# Fitting an antibody to a SpoVT-AbrB domain protein

The starting design is an antibody Fv set against a SpoVT-AbrB domain-containing protein from Bacillaceae.

Target: MWEKYKCKDFSKTGNVTLPNQWRKQFGLVPGRQAEICYDEEAIVIKKPEQNSTNNKRYISEKGAIHIPKEIRDISGIQPHQEFCLFVDEQDKCFILKVV

Starting design: VH: EVQLQESGPSLVKPSQTLSLTCSVTGDSVDEYDWSWIRKFPGNKLEYMGYIDIIGETYYHPSLKSRISITRDTSKNQHYLQLSSVTTEDTATYYCANGSLAYWGEGTLVTVSA VL: DIVLTQSPATLSVTPGDSVSLSCRASQSVSNNLHWYQQKSHESPRLLIKYISKSVSGIPSRFSGSGSGTDFTLSINSVETEDFGMYFCQQLLTDPETFGGGTKLEIK

Here is the predicted structure of the unmutated complex.
Amino acid sequence: MWEKYKCKDFSKTGNVTLPNQWRKQFGLVPGRQAEICYDEEAIVIKKPEQNSTNNKRYISEKGAIHIPKEIRDISGIQPHQEFCLFVDEQDKCFILKVV
Amino acid sequence: EVQLQESGPSLVKPSQTLSLTCSVTGDSVDEYDWSWIRKFPGNKLEYMGYIDIIGETYYHPSLKSRISITRDTSKNQHYLQLSSVTTEDTATYYCANGSLAYWGEGTLVTVSA
Amino acid sequence: DIVLTQSPATLSVTPGDSVSLSCRASQSVSNNLHWYQQKSHESPRLLIKYISKSVSGIPSRFSGSGSGTDFTLSINSVETEDFGMYFCQQLLTDPETFGGGTKLEIK
């Protein structure tokens, strides 16, 4: 079940700050990699699965993650476009949906 | 609700540096890209530049040699500096978020000897 | 830079009239076109985002349409509070640019 966290504008440089409250629980803390994919009309950010070939990016010291251009192109998300961030505590992932 | 307020001097002499502060309430300054826009006499708007959520900047090419946009997350503020001003820099200056959905009230800056 | 040309420069109307304001881009801006209202002594206010998407708190008499390079802001039954400046803005290509504005004034 997805819980809406916040709707905000997509950064012009393709970065998204992950909500601090769940980072440790999801294994998505600064210095670790996150796996980013596009699934069911949403961008999914989660702990990397072993042997996955999906895009992976390091989480910055500020808790931000860069959304790869490939994923931005597929999702159609554009700079400053409004999106909503959801938290899935059961699956331990963050979800971005374009509004 | 995000709210923005500009502050700084209303009168600046030619060749000096214009320095403005944007104070942010209602959310953290590191959650948004932040933009500066100015409105000249005659109602012309100019997008000056932005600082993004990770601190990287973009500046309008015509201002690139004179402009600096910075932020201070501990004070929840972001700043505009414009050096070597002339009377042509007289304008109302606005801070805004990156999508321009939230605007400050604007501050008129007059450059005059 | 992408040039946005707004027409007319000034539009004089009587309250109750319906009007259309034009914004034309020098090259395609896809759906990255917003409309702003600025009344005297106020900051710009976002009216319409992404060509036609509504903004919370904006009266339904404001609507947007268009595609690519030609865009229109429509005001259905102008009210006295609607007089002021209207700007279009593109945010696809840096630098982000604004149109020159249309002044909506009472006839």

All structures and binding outcomes here are computed predictions, not assay measurements. Numbering is sequential along each chain. Binder residues are labelled heavy or light; unlabelled residues are the target's.

Heavy D27 and E31 form salt bridges with K6 and K8, and light D94 and E96 with K12. Heavy D33 and D52 hydrogen-bond to the loop from S11 to T13, while heavy S99 and light L91 meet H80. Each step changes the baseline, the best design so far.

## Step 1. Light 55 and 91

Changing V to M at light position 55 and L to F at light position 91 is predicted to enhance affinity greatly. Position 55, in CDR-L2, makes no steady contact either way. In CDR-L3, the new ring lies against H80 as leucine did, plausibly offering histidine a broader face. Light H34 gains a hydrogen bond to H80, and heavy E31 a salt bridge with K6. Both changes enter the baseline, with credit unassigned.

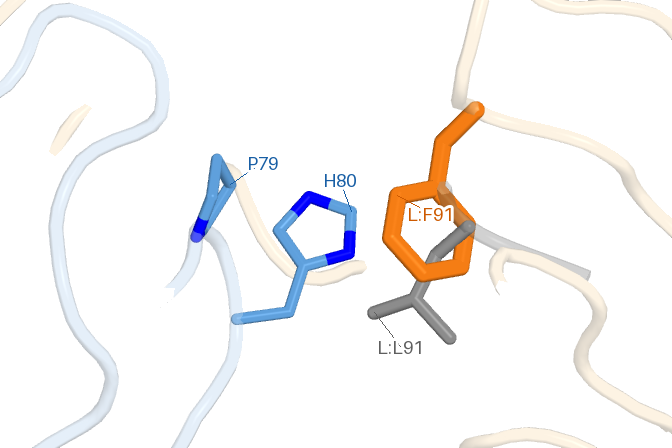
Light L to F at position 91 beside P79 and H80, with the old side chain gray, the new orange and target residues blue. Dashes in these pictures mark polar contacts in a single prediction; the text counts only contacts that most of the models share.

## Step 2. Heavy 54 and 99

With I to L at heavy position 54 and S to N at heavy position 99, predicted affinity falls sharply. Leucine still touches N15, but asparagine, in CDR-H3, drops serine's hydrogen bond to D9. Heavy R71 also comes near the like-charged K62. Either effect could contribute, and the baseline stays.

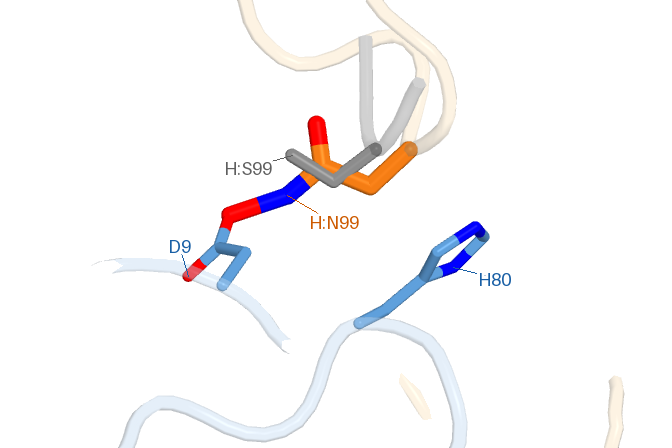
Heavy S to N at position 99, with D9 and H80.

## Step 3. Heavy 30 and light 50

According to the model, D to E at heavy position 30 with Y to V at light position 50 greatly decreases binding. The variant has no reliable placement. In the baseline, light Y50 rests on Q78 and Q81 and hydrogen-bonds to the P79 backbone, which a short, nonpolar valine probably cannot imitate. Heavy D30 binds T17 through its backbone, so its replacement is harder to interpret.

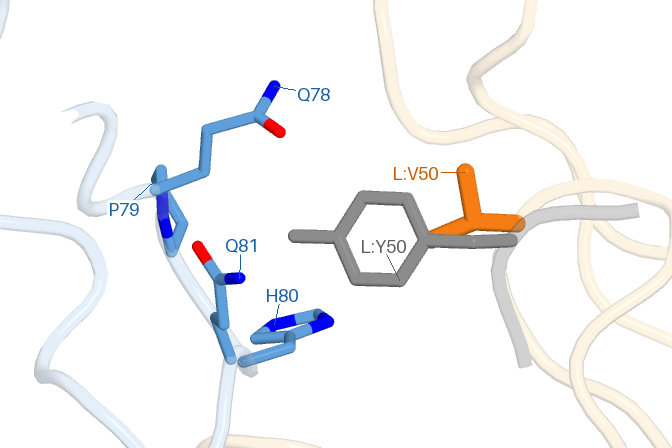
Light Y to V at position 50, overlaid on the earlier pose, with Q78, P79, H80 and Q81.

## Step 4. Heavy 31

I'd call E to Y at heavy position 31 a heavy loser for predicted binding. This CDR-H1 glutamate pairs with K6 and K8 and touches T17; with tyrosine, the docking becomes uncertain. As the change comes alone, the position clearly matters, probably because the lysines favor an acid over a neutral ring.

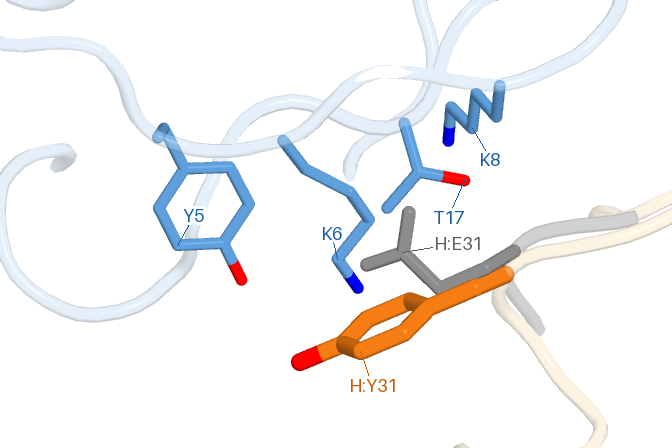
Heavy E to Y at position 31, overlaid on the earlier pose, with Y5, K6, K8 and T17.

## Step 5. Heavy 50 and light 32

Changing Y to W at heavy position 50 and N to L at light position 32 is predicted to reduce affinity severely. No dependable pose emerges. Heavy Y50, in CDR-H2, lies along K12 and T13, where tryptophan may be too bulky. Light N32 only grazes Q78, but cannot be excluded as the cause.

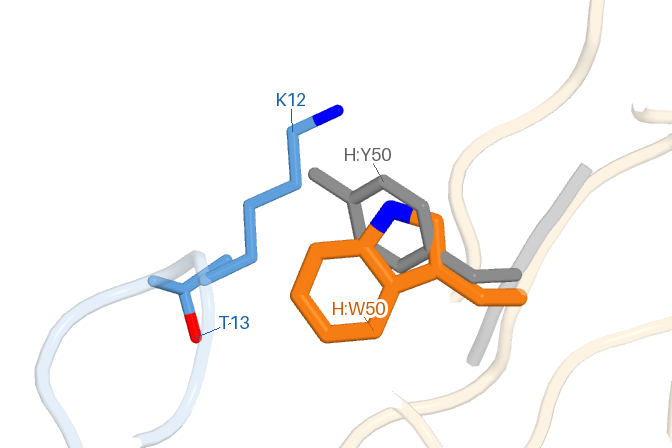
Heavy Y to W at position 50, overlaid on the earlier pose, with K12 and T13.

## Step 6. Heavy 30 and 101

With D to M at heavy position 30 and A to K at heavy position 101, predicted affinity rises. Methionine keeps the backbone hydrogen bond to T17 and adds contact with K62, whose hydrocarbon stem suits a flexible, nonpolar partner. Lysine, like alanine, only brushes D9, though its charge may help at a distance. The pair joins the baseline.

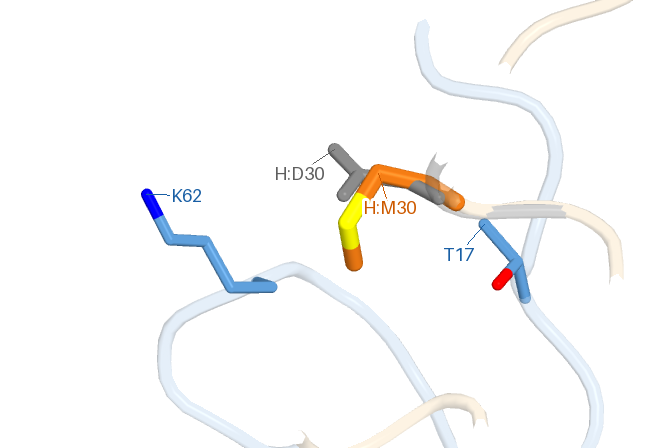
Heavy D to M at position 30, with T17 and K62.

## Step 7. Heavy 32 and light 94

In the model, Y to P at heavy position 32 with D to N at light position 94 decreases binding drastically. The binder settles differently: heavy 32 moves from K8 to P19, and light 94 leaves its K12 salt bridge for C7 and E82. Proline may distort CDR-H1, or the missing charge may release the K12 loop.

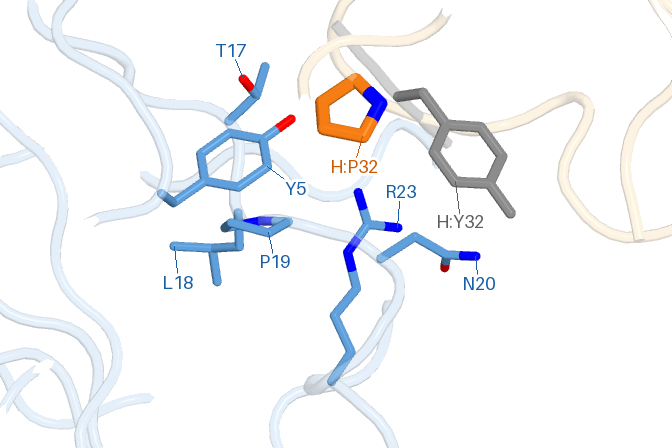
Heavy Y to P at position 32, the old binder overlaid on the new pose, with Y5, T17, L18, P19, N20 and R23.

## Step 8. Heavy 33 and 53

I'd call D to L at heavy position 33 with I to Q at heavy position 53 a major loser for predicted binding. The model cannot place this variant with confidence. Heavy D33 hydrogen-bonds to S11 and the K12 backbone, bonds a leucine side chain cannot make. Glutamine also replaces the nonpolar surface that meets N15, so the cause is unresolved.

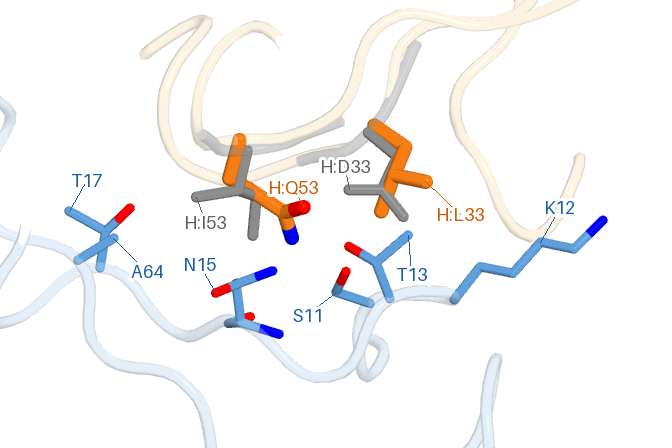
Heavy D to L at position 33 and I to Q at position 53, overlaid on the earlier pose, with S11, K12, T13, N15, T17 and A64.

## Step 9. Heavy 32

Changing Y to D at heavy position 32 is predicted to enhance affinity. The ring's contact with K8 disappears, and aspartate merely skims D9. The gains appear nearby: heavy D27 forms a salt bridge with K8, and heavy E31 a hydrogen bond to Y5. A small acid may let CDR-H1 settle better against this lysine-rich strand. This becomes the baseline.

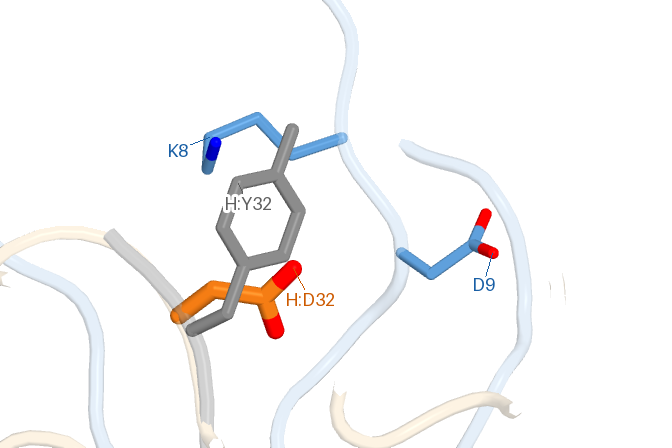
Heavy Y to D at position 32, with K8 and D9.

## Step 10. Heavy 33 and light 91

With D to N at heavy position 33 and F to L at light position 91, predicted affinity falls steeply. Asparagine is similar in size but uncharged, and trades the bonds to S11 and K12 for the F10 backbone. Heavy M30 loses T17 and K62, and heavy D32 nears the like-charged D9, suggesting that CDR-H1 slips. Leucine still touches H80, though losing the ring may also cost.

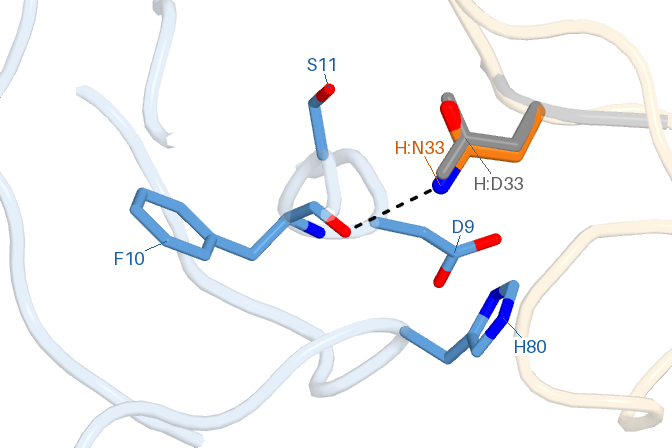
Heavy D to N at position 33, the old binder overlaid on the new pose, with D9, F10, S11 and H80.

## Step 11. Heavy 31 and 98

According to the model, E to F at heavy position 31 with G to S at heavy position 98 greatly decreases binding. Phenylalanine rests on Y5, K6 and T17, but forfeits the K6 salt bridge and Y5 hydrogen bond. Serine keeps glycine's backbone bond to H80. As in step 4, a ring seems a poor substitute for this acid.

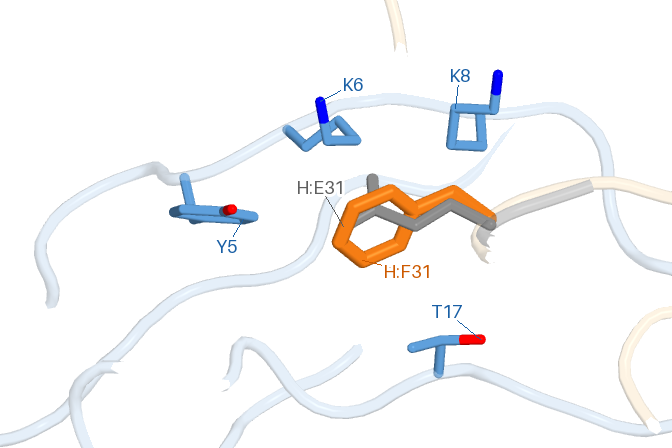
Heavy E to F at position 31, with Y5, K6, K8 and T17.

## Step 12. Heavy 52 and 98

I'd call D to L at heavy position 52 with G to S at heavy position 98 a big loser for predicted binding. Leucine touches T13 without aspartate's hydrogen bond, and this time serine loses the backbone bond to H80. Heavy I53 also leaves N15. A new salt bridge from heavy K101 to E82 apparently cannot compensate.

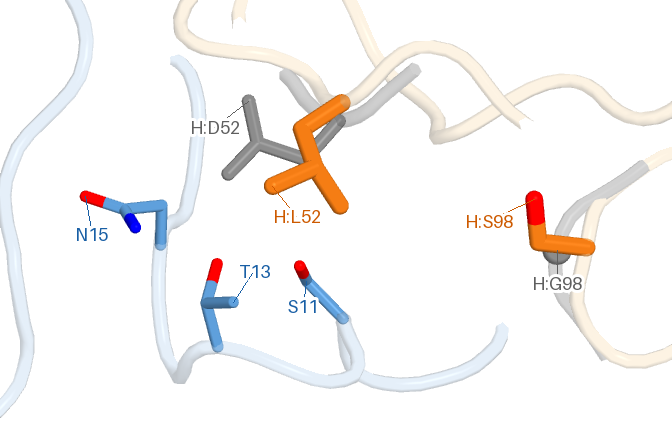
Heavy D to L at position 52 and G to S at position 98, with S11, T13 and N15.

## Step 13. Heavy 53 and 101

Changing I to V at heavy position 53 and K to A at heavy position 101 is predicted to reduce affinity. Both retain their contacts, with N15 and faintly with D9, so these explain little. Elsewhere, heavy D27 loses K8, and light Y50 shifts its contact from H80 to Q81.

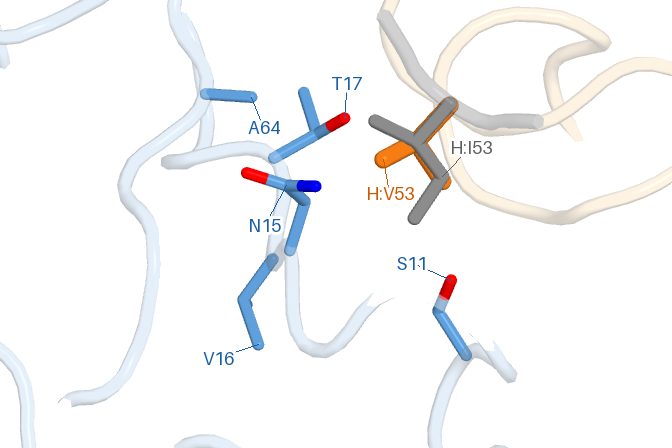
Heavy I to V at position 53, with S11, N15, V16, T17 and A64.

## Step 14. Heavy 27 and light 50

With D to N at heavy position 27 and Y to H at light position 50, predicted affinity holds about steady. Asparagine replaces the salt bridges to K6 and K8 with a hydrogen bond to K6. Histidine still covers Q78 and H80 and binds the P79 backbone, suggesting that another polar ring can serve here. The baseline stays.

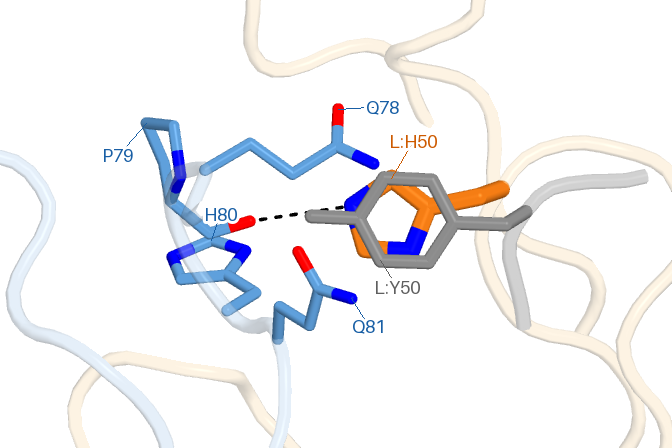
Light Y to H at position 50, with Q78, P79, H80 and Q81.

## Step 15. Heavy 32 and 99

In the model, D to S at heavy position 32 with S to N at heavy position 99 decreases binding sharply. Serine at 32 has no steady contact. Asparagine keeps the D9 hydrogen bond this time, so losing that bond cannot explain both it and step 2. Light H34 and K49 lose their bonds to H80, and light K49 its bridge to D9, perhaps because asparagine crowds them.

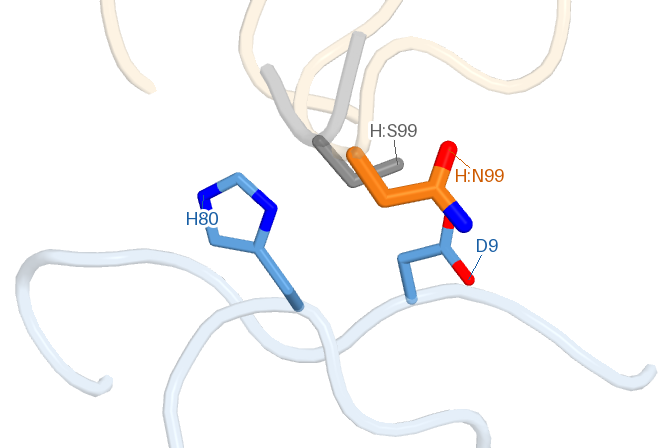
Heavy S to N at position 99, with D9 and H80.

## Step 16. Heavy 101 and light 94

I'd call K to S at heavy position 101 with D to F at light position 94 a severe loser for predicted binding. Serine gains a hydrogen bond to D9, but phenylalanine abandons the K12 salt bridge and finds no steady partner. Together with step 7, this suggests that K12 favors an acid here.

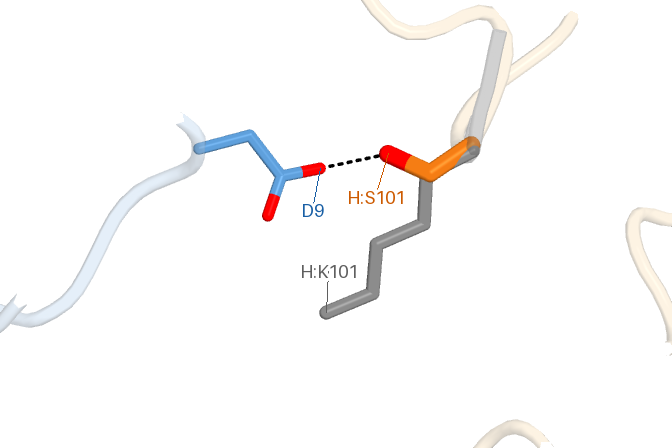
Heavy K to S at position 101, with D9.

## Step 17. Light 31 and 91

Changing N to G at light position 31 and F to T at light position 91 is predicted to reduce affinity greatly. Glycine gives up only a faint touch on Q78. Threonine no longer reaches H80, and light H34 and Y50 lose it too, so the large ring may support this whole cluster.

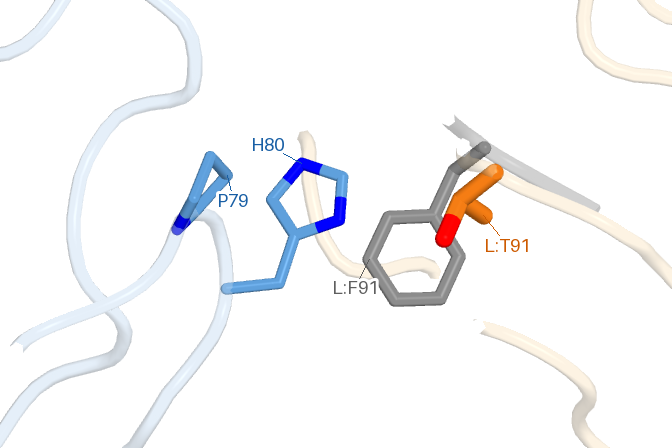
Light F to T at position 91, with P79 and H80.

## Step 18. Light 49

With K to I at light position 49, predicted affinity falls. This framework lysine forms a salt bridge with D9 and a hydrogen bond to the H80 backbone. Isoleucine can make neither and only grazes H80, which probably explains the loss.

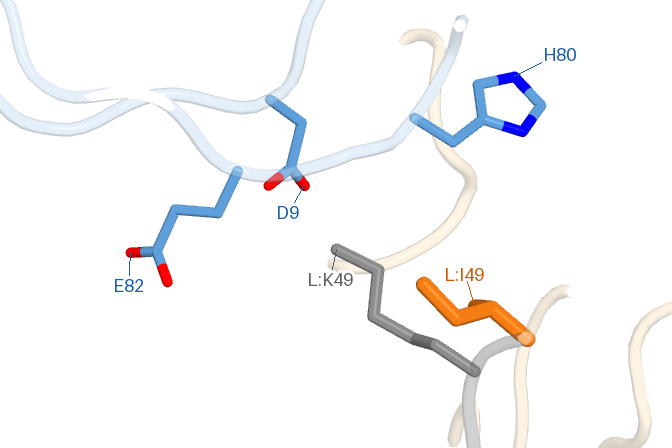
Light K to I at position 49, with D9, H80 and E82.

## The resulting design

The best design comes from step 9, with a confidently modelled interface and far better predicted binding than the start. It carries heavy M30, D32 and K101 and light M55 and F91.

Final design: VH: EVQLQESGPSLVKPSQTLSLTCSVTGDSVMEDDWSWIRKFPGNKLEYMGYIDIIGETYYHPSLKSRISITRDTSKNQHYLQLSSVTTEDTATYYCANGSLKYWGEGTLVTVSA VL: DIVLTQSPATLSVTPGDSVSLSCRASQSVSNNLHWYQQKSHESPRLLIKYISKSMSGIPSRFSGSGSGTDFTLSINSVETEDFGMYFCQQFLTDPETFGGGTKLEIK

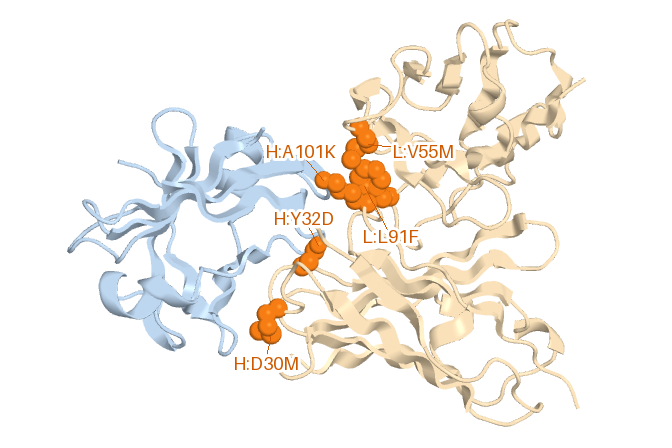
The whole final complex, target pale blue and binder pale orange, with side chains that differ from the start as orange spheres.

## What this target wants

Along the strand from Y5 to K8, the predictions favor an acidic CDR-H1. Heavy E31 and D32 have direct support from single changes, while heavy D27 appears more negotiable. Nonpolar heavy M30 suits K62.

Around the loop from S11 to T13, they favor hydrogen-bonding aspartates at heavy 33 and 52, tyrosine at heavy 50, and acids at light 94 and 96, although the last is untested. Isoleucines at heavy 53 and 54 cover N15.

Around D9 and H80, they favor lysine at light 49, phenylalanine at light 91, a polar ring at light 50, and small residues at heavy 98 and 99.

Since most changes come in pairs, many of these preferences remain inferences. Overall, the predictions argue against replacing the central acids with neutral or greasy residues, enlarging heavy G98 or S99, and shrinking the light-chain rings around H80 to short side chains.